# Redesigning a nanobody against a Brachyspira DUF2314 protein

The target is a DUF2314 domain-containing protein from Brachyspira, possibly a single domain of it.

Target sequence: MIKFYLENAFELNKEYPDTFKIPPQKEIDSLKLDDYVKLIFTEENAVPERMWVKITNINGDNFTGILDNDPYCLKSVKCGDKIVFKTENIIDTYLNS

Starting nanobody, numbered sequentially along the chain: QVQLQESGGGLVQAGGSLRLSCTTSGLTSDVYALSWFRQAPGEEREFVGAILLYDGRTDYADSVKGRFTISRDNAKNTFYLQMNSLKTEDTAVYYCAALDSGGRRRAPNLFYWGQGTQVTVSS

Modelled complex:
Amino acid sequence: MIKFYLENAFELNKEYPDTFKIPPQKEIDSLKLDDYVKLIFTEENAVPERMWVKITNINGDNFTGILDNDPYCLKSVKCGDKIVFKTENIIDTYLNS
Amino acid sequence: QVQLQESGGGLVQAGGSLRLSCTTSGLTSDVYALSWFRQAPGEEREFVGAILLYDGRTDYADSVKGRFTISRDNAKNTFYLQMNSLKTEDTAVYYCAALDSGGRRRAPNLFYWGQGTQVTVSS
């Protein structure tokens, strides 16, 4: 059974601060329902894909959202799927303000 | 504009080795991975391996792990696929690709493809 996982952006930024950037804390703190975040989706036997997720629920550090596009190569996830993630998974934000 | 061109394909006997090259130009700062895929006749294009640009980490499909190696020469804008211990099932058209995150726009991933190079492994 093919499954995906989400990369930890905080760890990647800590290890590679010059080449892997994360959003400023101010942008993360401003996230609301219907905002979008970019996450890294990774499967065995596939290249990682960076895809947008629309936020549908926020509870502290825990988020739920809906995948906004179909992956190109990943097989375990598709547009419209429910995605559970944490603040630590966020590599970019799309805010309406 | 982003361009990729493969070279180095050919005919090789099983157990042999071959090195493919992919020359790149026009890569944007949003490109996060360079990758090799392959496609055998009548099959879907399949992932072979990738190099991630932020840390240089390489990853490979299970079918090629331990036999194939990706490397990069930034001065030549070229990345390579070294294929060792080749098997007849490695016969395919090999494609290089650049994966672009699309920047901060709300847009899906962008895949830029080369035209492909044929690798034929005879028994």

Every structure and outcome here is a computer prediction, with nothing measured in a lab.

## Trial 1

The binder gets methionine in place of Tyr32, in CDR1, and valine in place of Arg106, in CDR3. Tyr32 hydrogen-bonds to the backbone of the target's Pro48 and rests on Arg50, while Arg106 lies against the target's Tyr36, Trp52 and Tyr94 and hydrogen-bonds to Tyr36.

Introducing the pair sharply decreases predicted affinity, so the starting design remains the current lead. No reliable binding pose emerges. Neither new side chain can replace the old hydrogen bonds, which may be the problem.

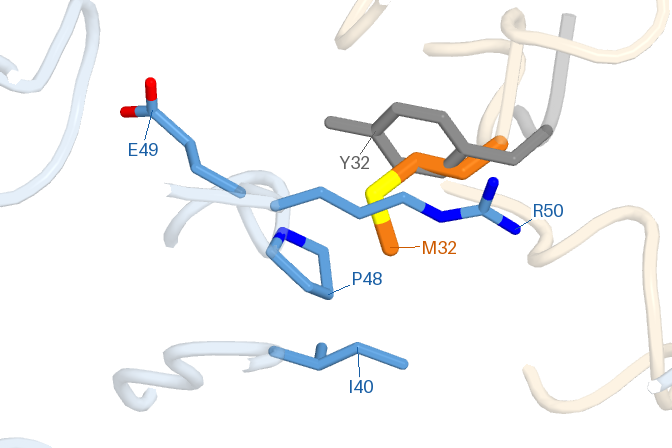
Methionine in place of Tyr32, with the old side chain gray, the new one orange, and the target's Pro48, Glu49 and Arg50 blue. Here and below, any dashes link polar atoms that lie close in one sampled model; some don't hold up in repeat predictions, and the text doesn't count them.

## Trial 2

Asparagine goes in place of Ser101 and histidine in place of Arg106. Ser101, in CDR3, touches the target's Arg50 and makes a backbone hydrogen bond to Lys38, while Arg106 covers the target's aromatic patch.

Against the current lead, this variant roughly ties on predicted affinity and is not kept. Asn101 adds a hydrogen bond to Lys38 but leaves Arg50. His106 still lies against Tyr36 and Tyr94, though without the hydrogen bond, so gains and losses may cancel.

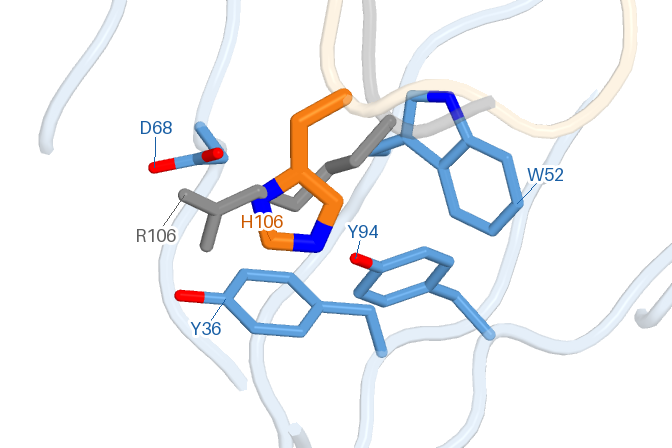
Histidine in place of Arg106, near the target's Tyr36, Trp52 and Tyr94.

## Trial 3

The mutation is tryptophan in place of Tyr32, the binder's hydrogen-bond partner for the backbone of the target's Pro48.

Modelled binding is weaker than the current lead's. Trp32 touches Pro48 and Arg50, but the hydrogen bond is gone, and the binder's Leu52, Ser101 and Phe111 lose contacts. The site seems to need tyrosine's size and hydroxyl, beyond just an aromatic ring.

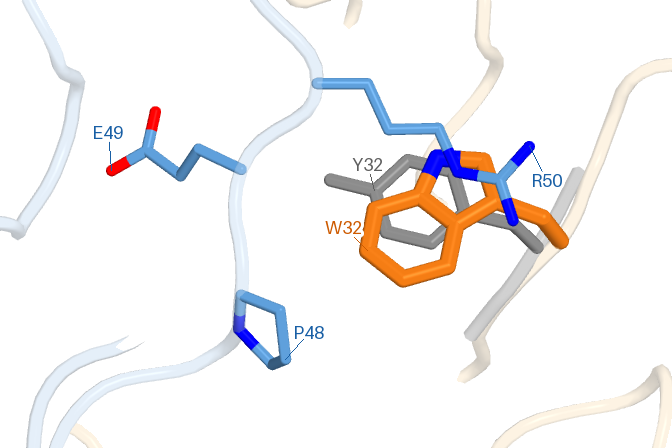
Tryptophan in place of Tyr32, beside the target's Pro48 and Arg50.

## Trial 4

CDR3 takes valine in place of Leu99, which touches the target's Val47, and glycine in place of Pro108, which touches the target's Asn69.

These mutations increase predicted affinity, and the variant becomes the current lead. Val99 stays on Val47, while Gly108 only grazes the target. The binder's Tyr32 now leans on Pro48 and Arg106 gains a backbone hydrogen bond to Asn69, although Phe111 leaves Glu49. A more flexible loop may settle better, but either mutation could be responsible.

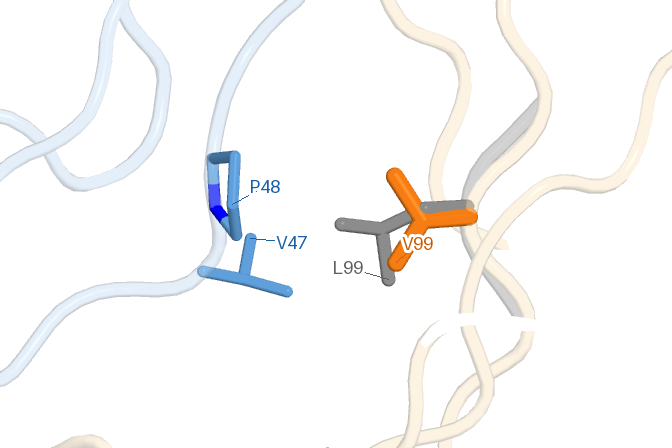
Valine in place of Leu99, near the target's Val47 and Pro48.

## Trial 5

Glutamate goes in place of Tyr32 and lysine in place of Asn109. Tyr32 contacts the target's Pro48 and Arg50, and Asn109, in CDR3, rests on Glu49 and hydrogen-bonds to the backbone of Arg50.

The variant loses heavily to the current lead on predicted affinity. Glu32 forms a salt bridge with Arg50, and Lys109 touches Glu49 and Tyr72, but both hydrogen bonds to the target's backbone disappear. Complementary charge apparently cannot make up for them.

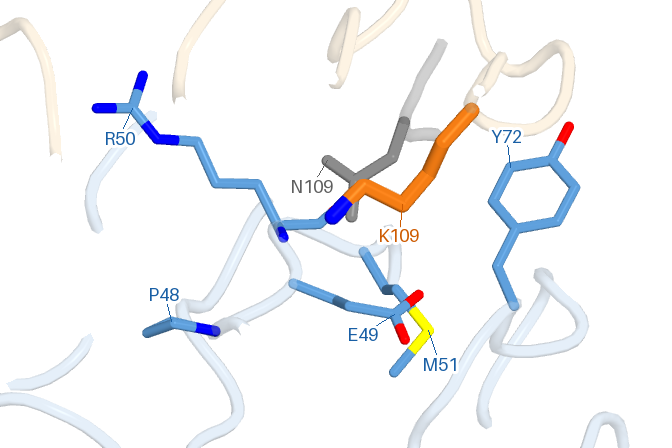
Lysine in place of Asn109, near the target's Glu49, Arg50 and Tyr72.

## Trial 6

Glutamate in place of Tyr32 is now paired with leucine in place of Tyr54. Tyr32 sits at the target's Pro48 and Arg50, while Tyr54, in CDR2, nestles among Leu12, Thr19 and Phe20, with a backbone hydrogen bond to Thr19.

Computed binding is far weaker than the current lead's. The complex has no dependable pose to inspect, but removing both rings plausibly takes away too much contact surface.

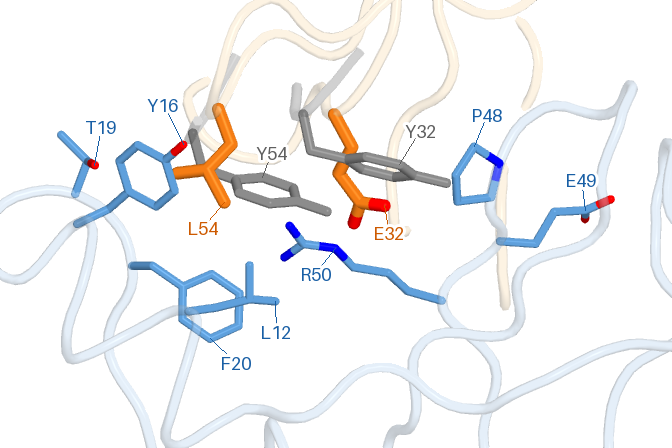
Leucine in place of Tyr54 and glutamate in place of Tyr32, with the target's Leu12, Phe20, Pro48 and Arg50.

## Trial 7

The binder gets glycine in place of Tyr54, which meets the target's Leu12, Thr19 and Phe20, and arginine in place of Asn109, which meets Glu49 and Arg50.

Introducing them greatly reduces predicted affinity. Gly54 keeps the backbone hydrogen bond to Thr19 but has no side chain to pack with. Arg109 merely brushes Tyr72 and, like lysine before it, appears too long to bond to the nearby backbone of Arg50.

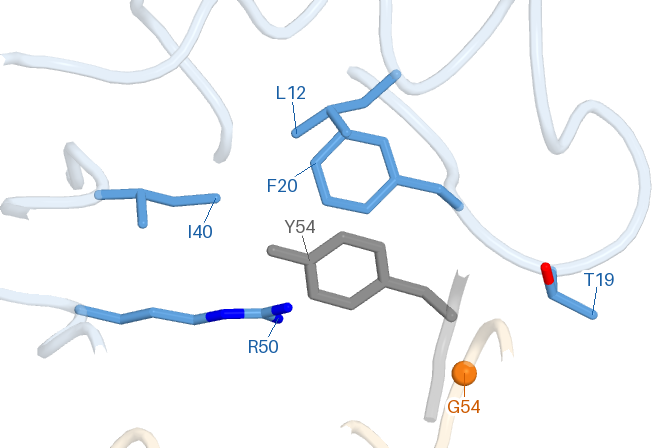
Glycine in place of Tyr54, by the target's Leu12, Thr19 and Phe20.

## Trial 8

Leucine goes in place of Phe111, a CDR3 residue lying against the target's Val47, Tyr72 and Cys73.

Against the current lead, the variant loses on predicted affinity. Leu111 reaches only Tyr72. Being hydrophobic is evidently not enough, and the broad ring is probably needed to span this patch.

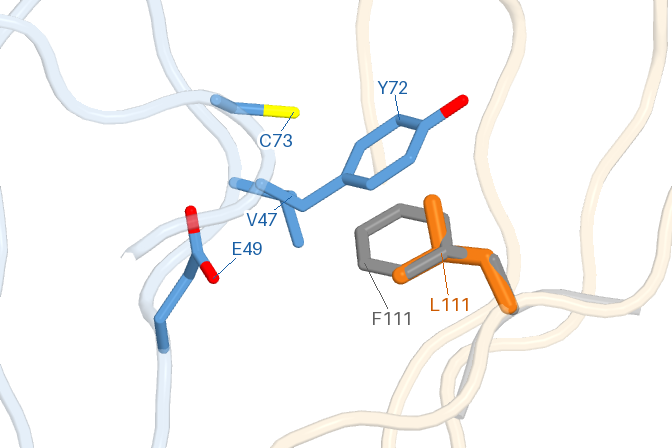
Leucine in place of Phe111, near the target's Val47, Tyr72 and Cys73.

## Trial 9

This trial puts tyrosine in place of Leu52, a CDR2 residue touching the target's Pro48, and arginine in place of Ser101, which contacts the target's Lys38 and Arg50.

Modelled binding falls far below the current lead's. Tyr52 still touches Pro48 and Arg101 keeps the backbone bond to Lys38, but its positive charge sits close to Arg50. The binder's Gly103 also loses its bond to Lys38. Repulsion and crowding may both contribute.

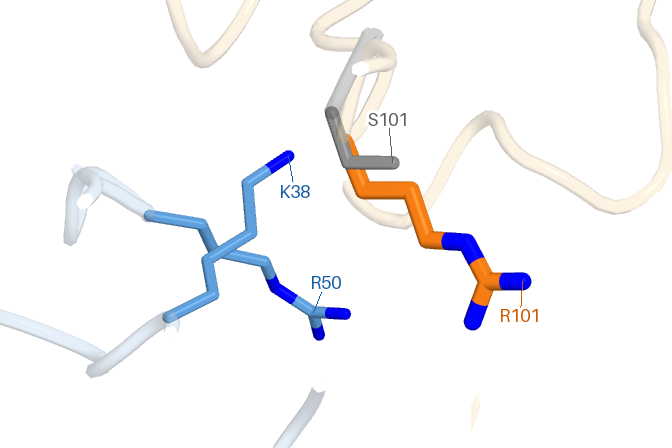
Arginine in place of Ser101, beside the target's Lys38 and Arg50.

## Trial 10

Arginine goes in place of Ala107, a CDR3 residue that only skims the target's Trp52 and Asn69.

Predicted affinity is essentially unchanged, and the current lead stays. Arg107 makes a backbone hydrogen bond to Trp52, while the binder's Trp113 loses its hydrogen bond to Tyr72. The new side chain finds no partner, suggesting that it matters little here.

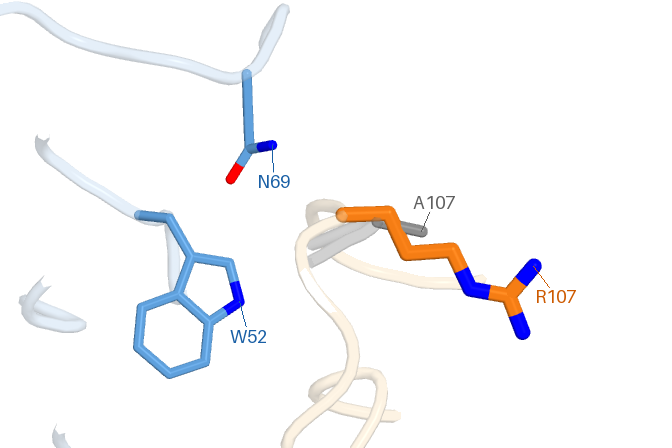
Arginine in place of Ala107, near the target's Trp52 and Asn69.

## Trial 11

The binder takes arginine in place of Leu52, which rests on the target's Pro48, and valine in place of Ser101, which contacts Lys38 and Arg50.

This variant trails the current lead by a wide margin in predicted affinity. Arg52 stays on Pro48 and forms a salt bridge with the target's Glu7, but the binder's Arg57 loses its own bridge to that residue. Val101 no longer bonds to Lys38. The likely balance is a swapped salt bridge and a loosened CDR3.

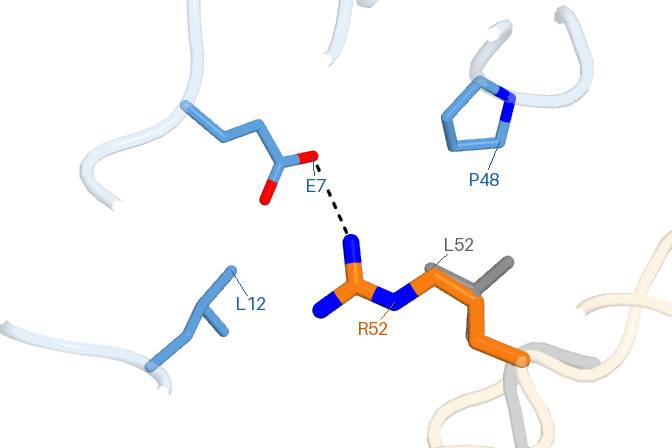
Arginine in place of Leu52, near the target's Glu7 and Pro48.

## Trial 12

Arginine goes in place of Tyr54, the ring against the target's Leu12, Thr19 and Phe20, and serine in place of Gly103, whose backbone hydrogen-bonds to the target's Lys38.

Binding is predicted to be much weaker than the current lead's. Arg54 holds on to Thr19 but abandons Leu12 and Phe20 and brings positive charge near Arg50. Ser103 loses the Lys38 bond, perhaps because that loop shape needs glycine. Either loss could account for the drop.

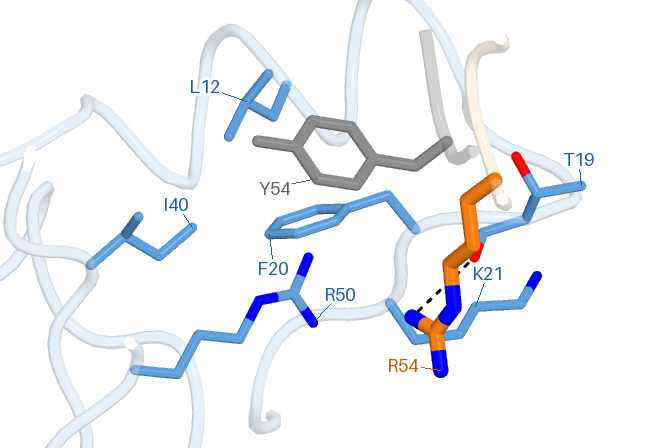
Arginine in place of Tyr54, with the target's Thr19, Phe20 and Arg50.

## Trial 13

Here leucine goes in place of Tyr32, which contacts the target's Pro48 and Arg50, and serine in place of Arg106, which contacts Tyr36, Asn69 and Tyr94.

The pair cuts predicted affinity sharply and yields no trustworthy pose. As in trial 1, the likely cost is losing the tyrosine hydroxyl together with the long side chain over the target's aromatic rings.

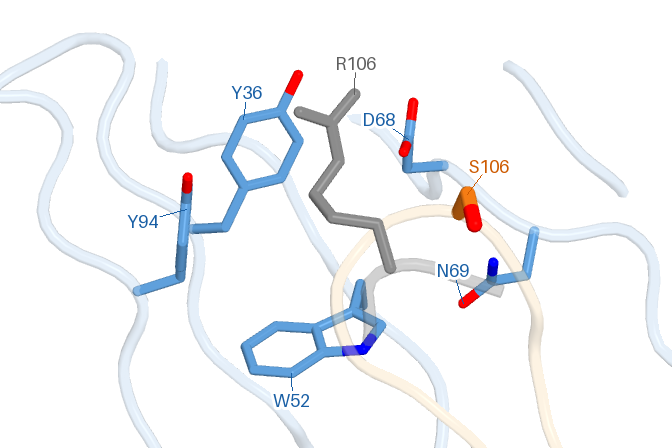
Serine in place of Arg106, near the target's Tyr36, Asn69 and Tyr94.

## Trial 14

Arginine in place of Tyr54 is combined with asparagine in place of Arg106. The old residues cover the target's Leu12, Thr19 and Phe20 on one side, and Tyr36 and Tyr94 on the other.

Against the current lead, the variant loses badly on predicted affinity. Arg54 only grazes Tyr16 and Thr19, and Asn106 makes no lasting contact. Leaving both patches uncovered is the probable cause.

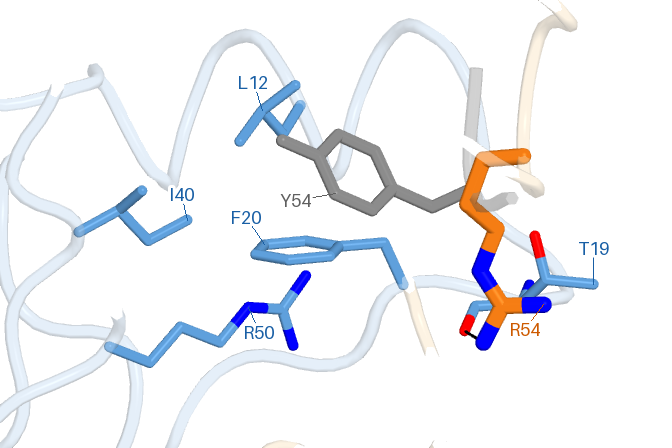
Arginine in place of Tyr54, by the target's Leu12, Thr19 and Phe20.

## Trial 15

CDR3 gets isoleucine in place of Arg105, whose backbone hydrogen-bonds to the target's Trp52, and threonine in place of Asn109, which rests on Glu49 and bonds to the backbone of Arg50.

Modelled binding is stronger, making this the current lead. Thr109 keeps both contacts and adds a backbone-to-backbone hydrogen bond with Arg50. Ile105 only brushes Trp52, but the binder's Ala107 now bonds to it. Both new residues are beta-branched and favor an extended chain, which may align the loop with the target's strand, though their effects cannot be separated.

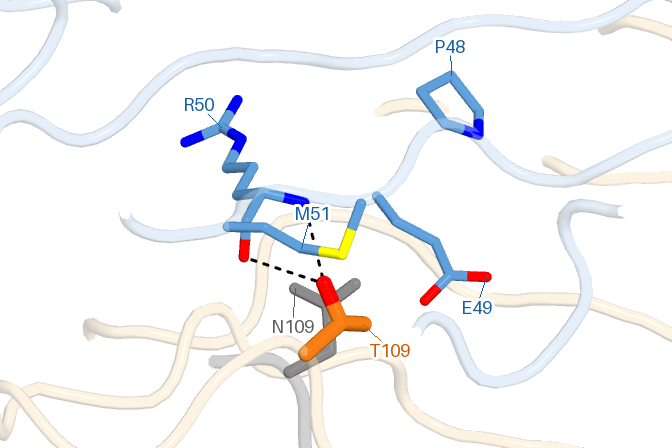
Threonine in place of Asn109, beside the target's Glu49, Arg50 and Met51.

## Trial 16

Alanine goes in place of Gly108, which skims the target's Arg50 and Asn69, and glutamate in place of Phe111, which lies on Tyr72 and Cys73.

Introducing these mutations lowers predicted affinity steeply. Neither new residue holds a stable contact, and the binder's Ala107 loses its bond to Trp52. Glutamate probably suits the nonpolar patch poorly, and alanine may also restrict the loop.

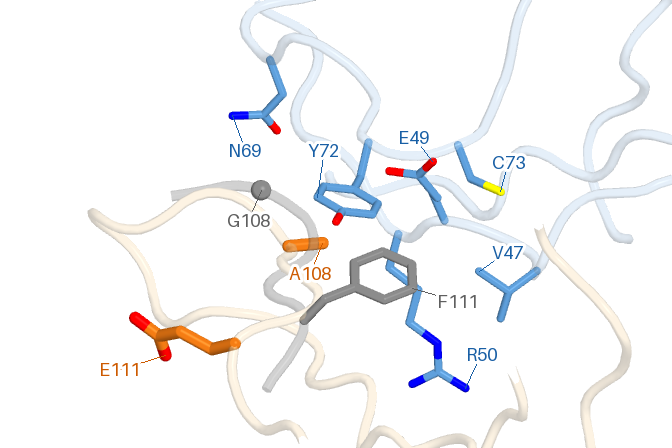
Glutamate in place of Phe111 and alanine in place of Gly108, with the target's Arg50, Asn69, Tyr72 and Cys73.

## Trial 17

The binder takes serine in place of Ala33, a CDR1 residue just reaching the target's Val47, and leucine in place of Phe111, the ring on Tyr72 and Cys73.

The current lead comes out ahead on predicted affinity. Ser33 remains peripheral, while Leu111 keeps Tyr72 and loses Cys73. Given trial 8, the leucine alone could explain the decline.

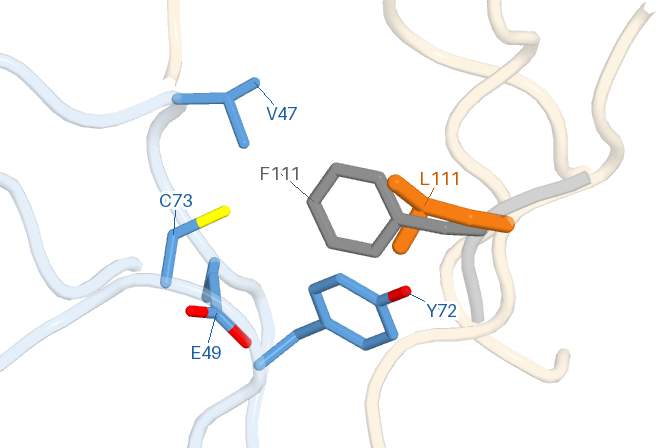
Leucine in place of Phe111, next to the target's Tyr72 and Cys73.

## Trial 18

Proline goes in place of Tyr54, which touches the target's Leu12, Tyr16, Thr19 and Phe20, and glutamate in place of Ser101, which contacts Lys38 and Arg50.

Computed binding is weaker than the current lead's. Glu101 forms salt bridges with Lys38 and Arg50, but Pro54 touches only Thr19 and loses the backbone hydrogen bond. Any benefit from the charge seems outweighed by the missing ring.

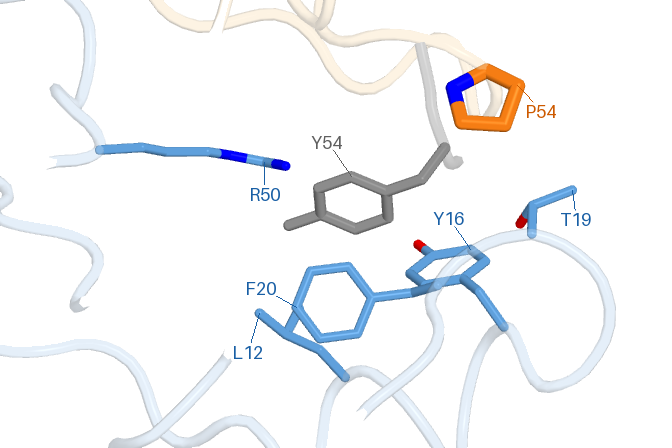
Proline in place of Tyr54, near the target's Leu12, Tyr16, Thr19 and Phe20.

## Trial 19

Serine goes in place of Asp55, a CDR2 residue resting on the target's Tyr16.

The mutation raises predicted affinity, and the variant becomes the current lead. Ser55 touches the same tyrosine, so the contacts do not explain the gain. Removing a negative charge near the target's Glu15 is one possibility.

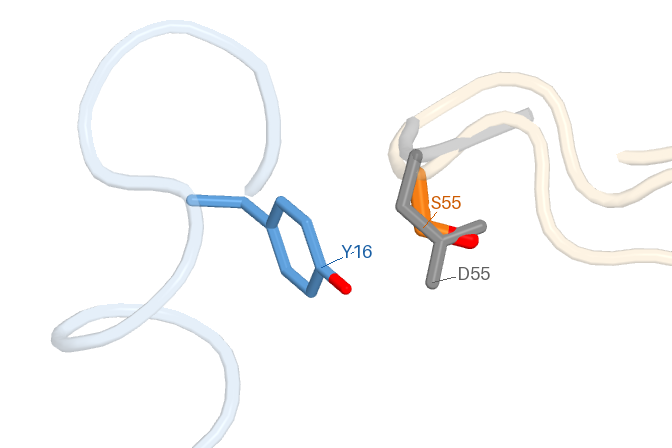
Serine in place of Asp55, beside the target's Tyr16.

## What this target wants

The best design carries Ser55, Val99, Ile105, Gly108 and Thr109. It has a confidently modelled interface and is predicted to bind far better than the starting nanobody.

Final sequence: QVQLQESGGGLVQAGGSLRLSCTTSGLTSDVYALSWFRQAPGEEREFVGAILLYSGRTDYADSVKGRFTISRDNAKNTFYLQMNSLKTEDTAVYYCAAVDSGGRIRAGTLFYWGQGTQVTVSS

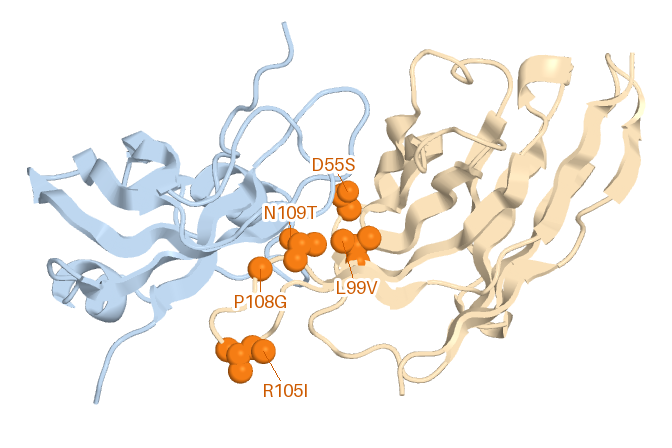
The final complex, with the target pale blue, the binder pale orange and the side chains that differ from the start as orange spheres.

The predictions favor keeping the binder's aromatic anchors: Tyr32 at the target's Pro48 and Arg50, Tyr54 among Leu12, Tyr16, Thr19 and Phe20, and Phe111 on Tyr72 and Cys73. Every variant replacing one does worse, although Tyr54 is only ever changed alongside another residue. The framework's Phe37, Phe47 and Trp113, never mutated, extend the aromatic surface over the target's Val47, Tyr72 and Cys73.

In CDR3, the predictions favor residues that let the backbone hydrogen-bond to the target: serine or asparagine at 101 and glycine at 103 for Lys38, and threonine at 109 for Arg50. Val99, Ile105 and Gly108 come from successful pairs, without individual credit. Position 106 appears to need a flat group, arginine or perhaps histidine, against the target's Tyr36 and Tyr94. In CDR2, they favor keeping leucine at 52 and choosing serine over aspartate at 55.

The predictions disfavor positive charge at 54 or 101, near the target's Arg50, long basic side chains at 109, and giving up an aromatic anchor in a variant that gains a salt bridge.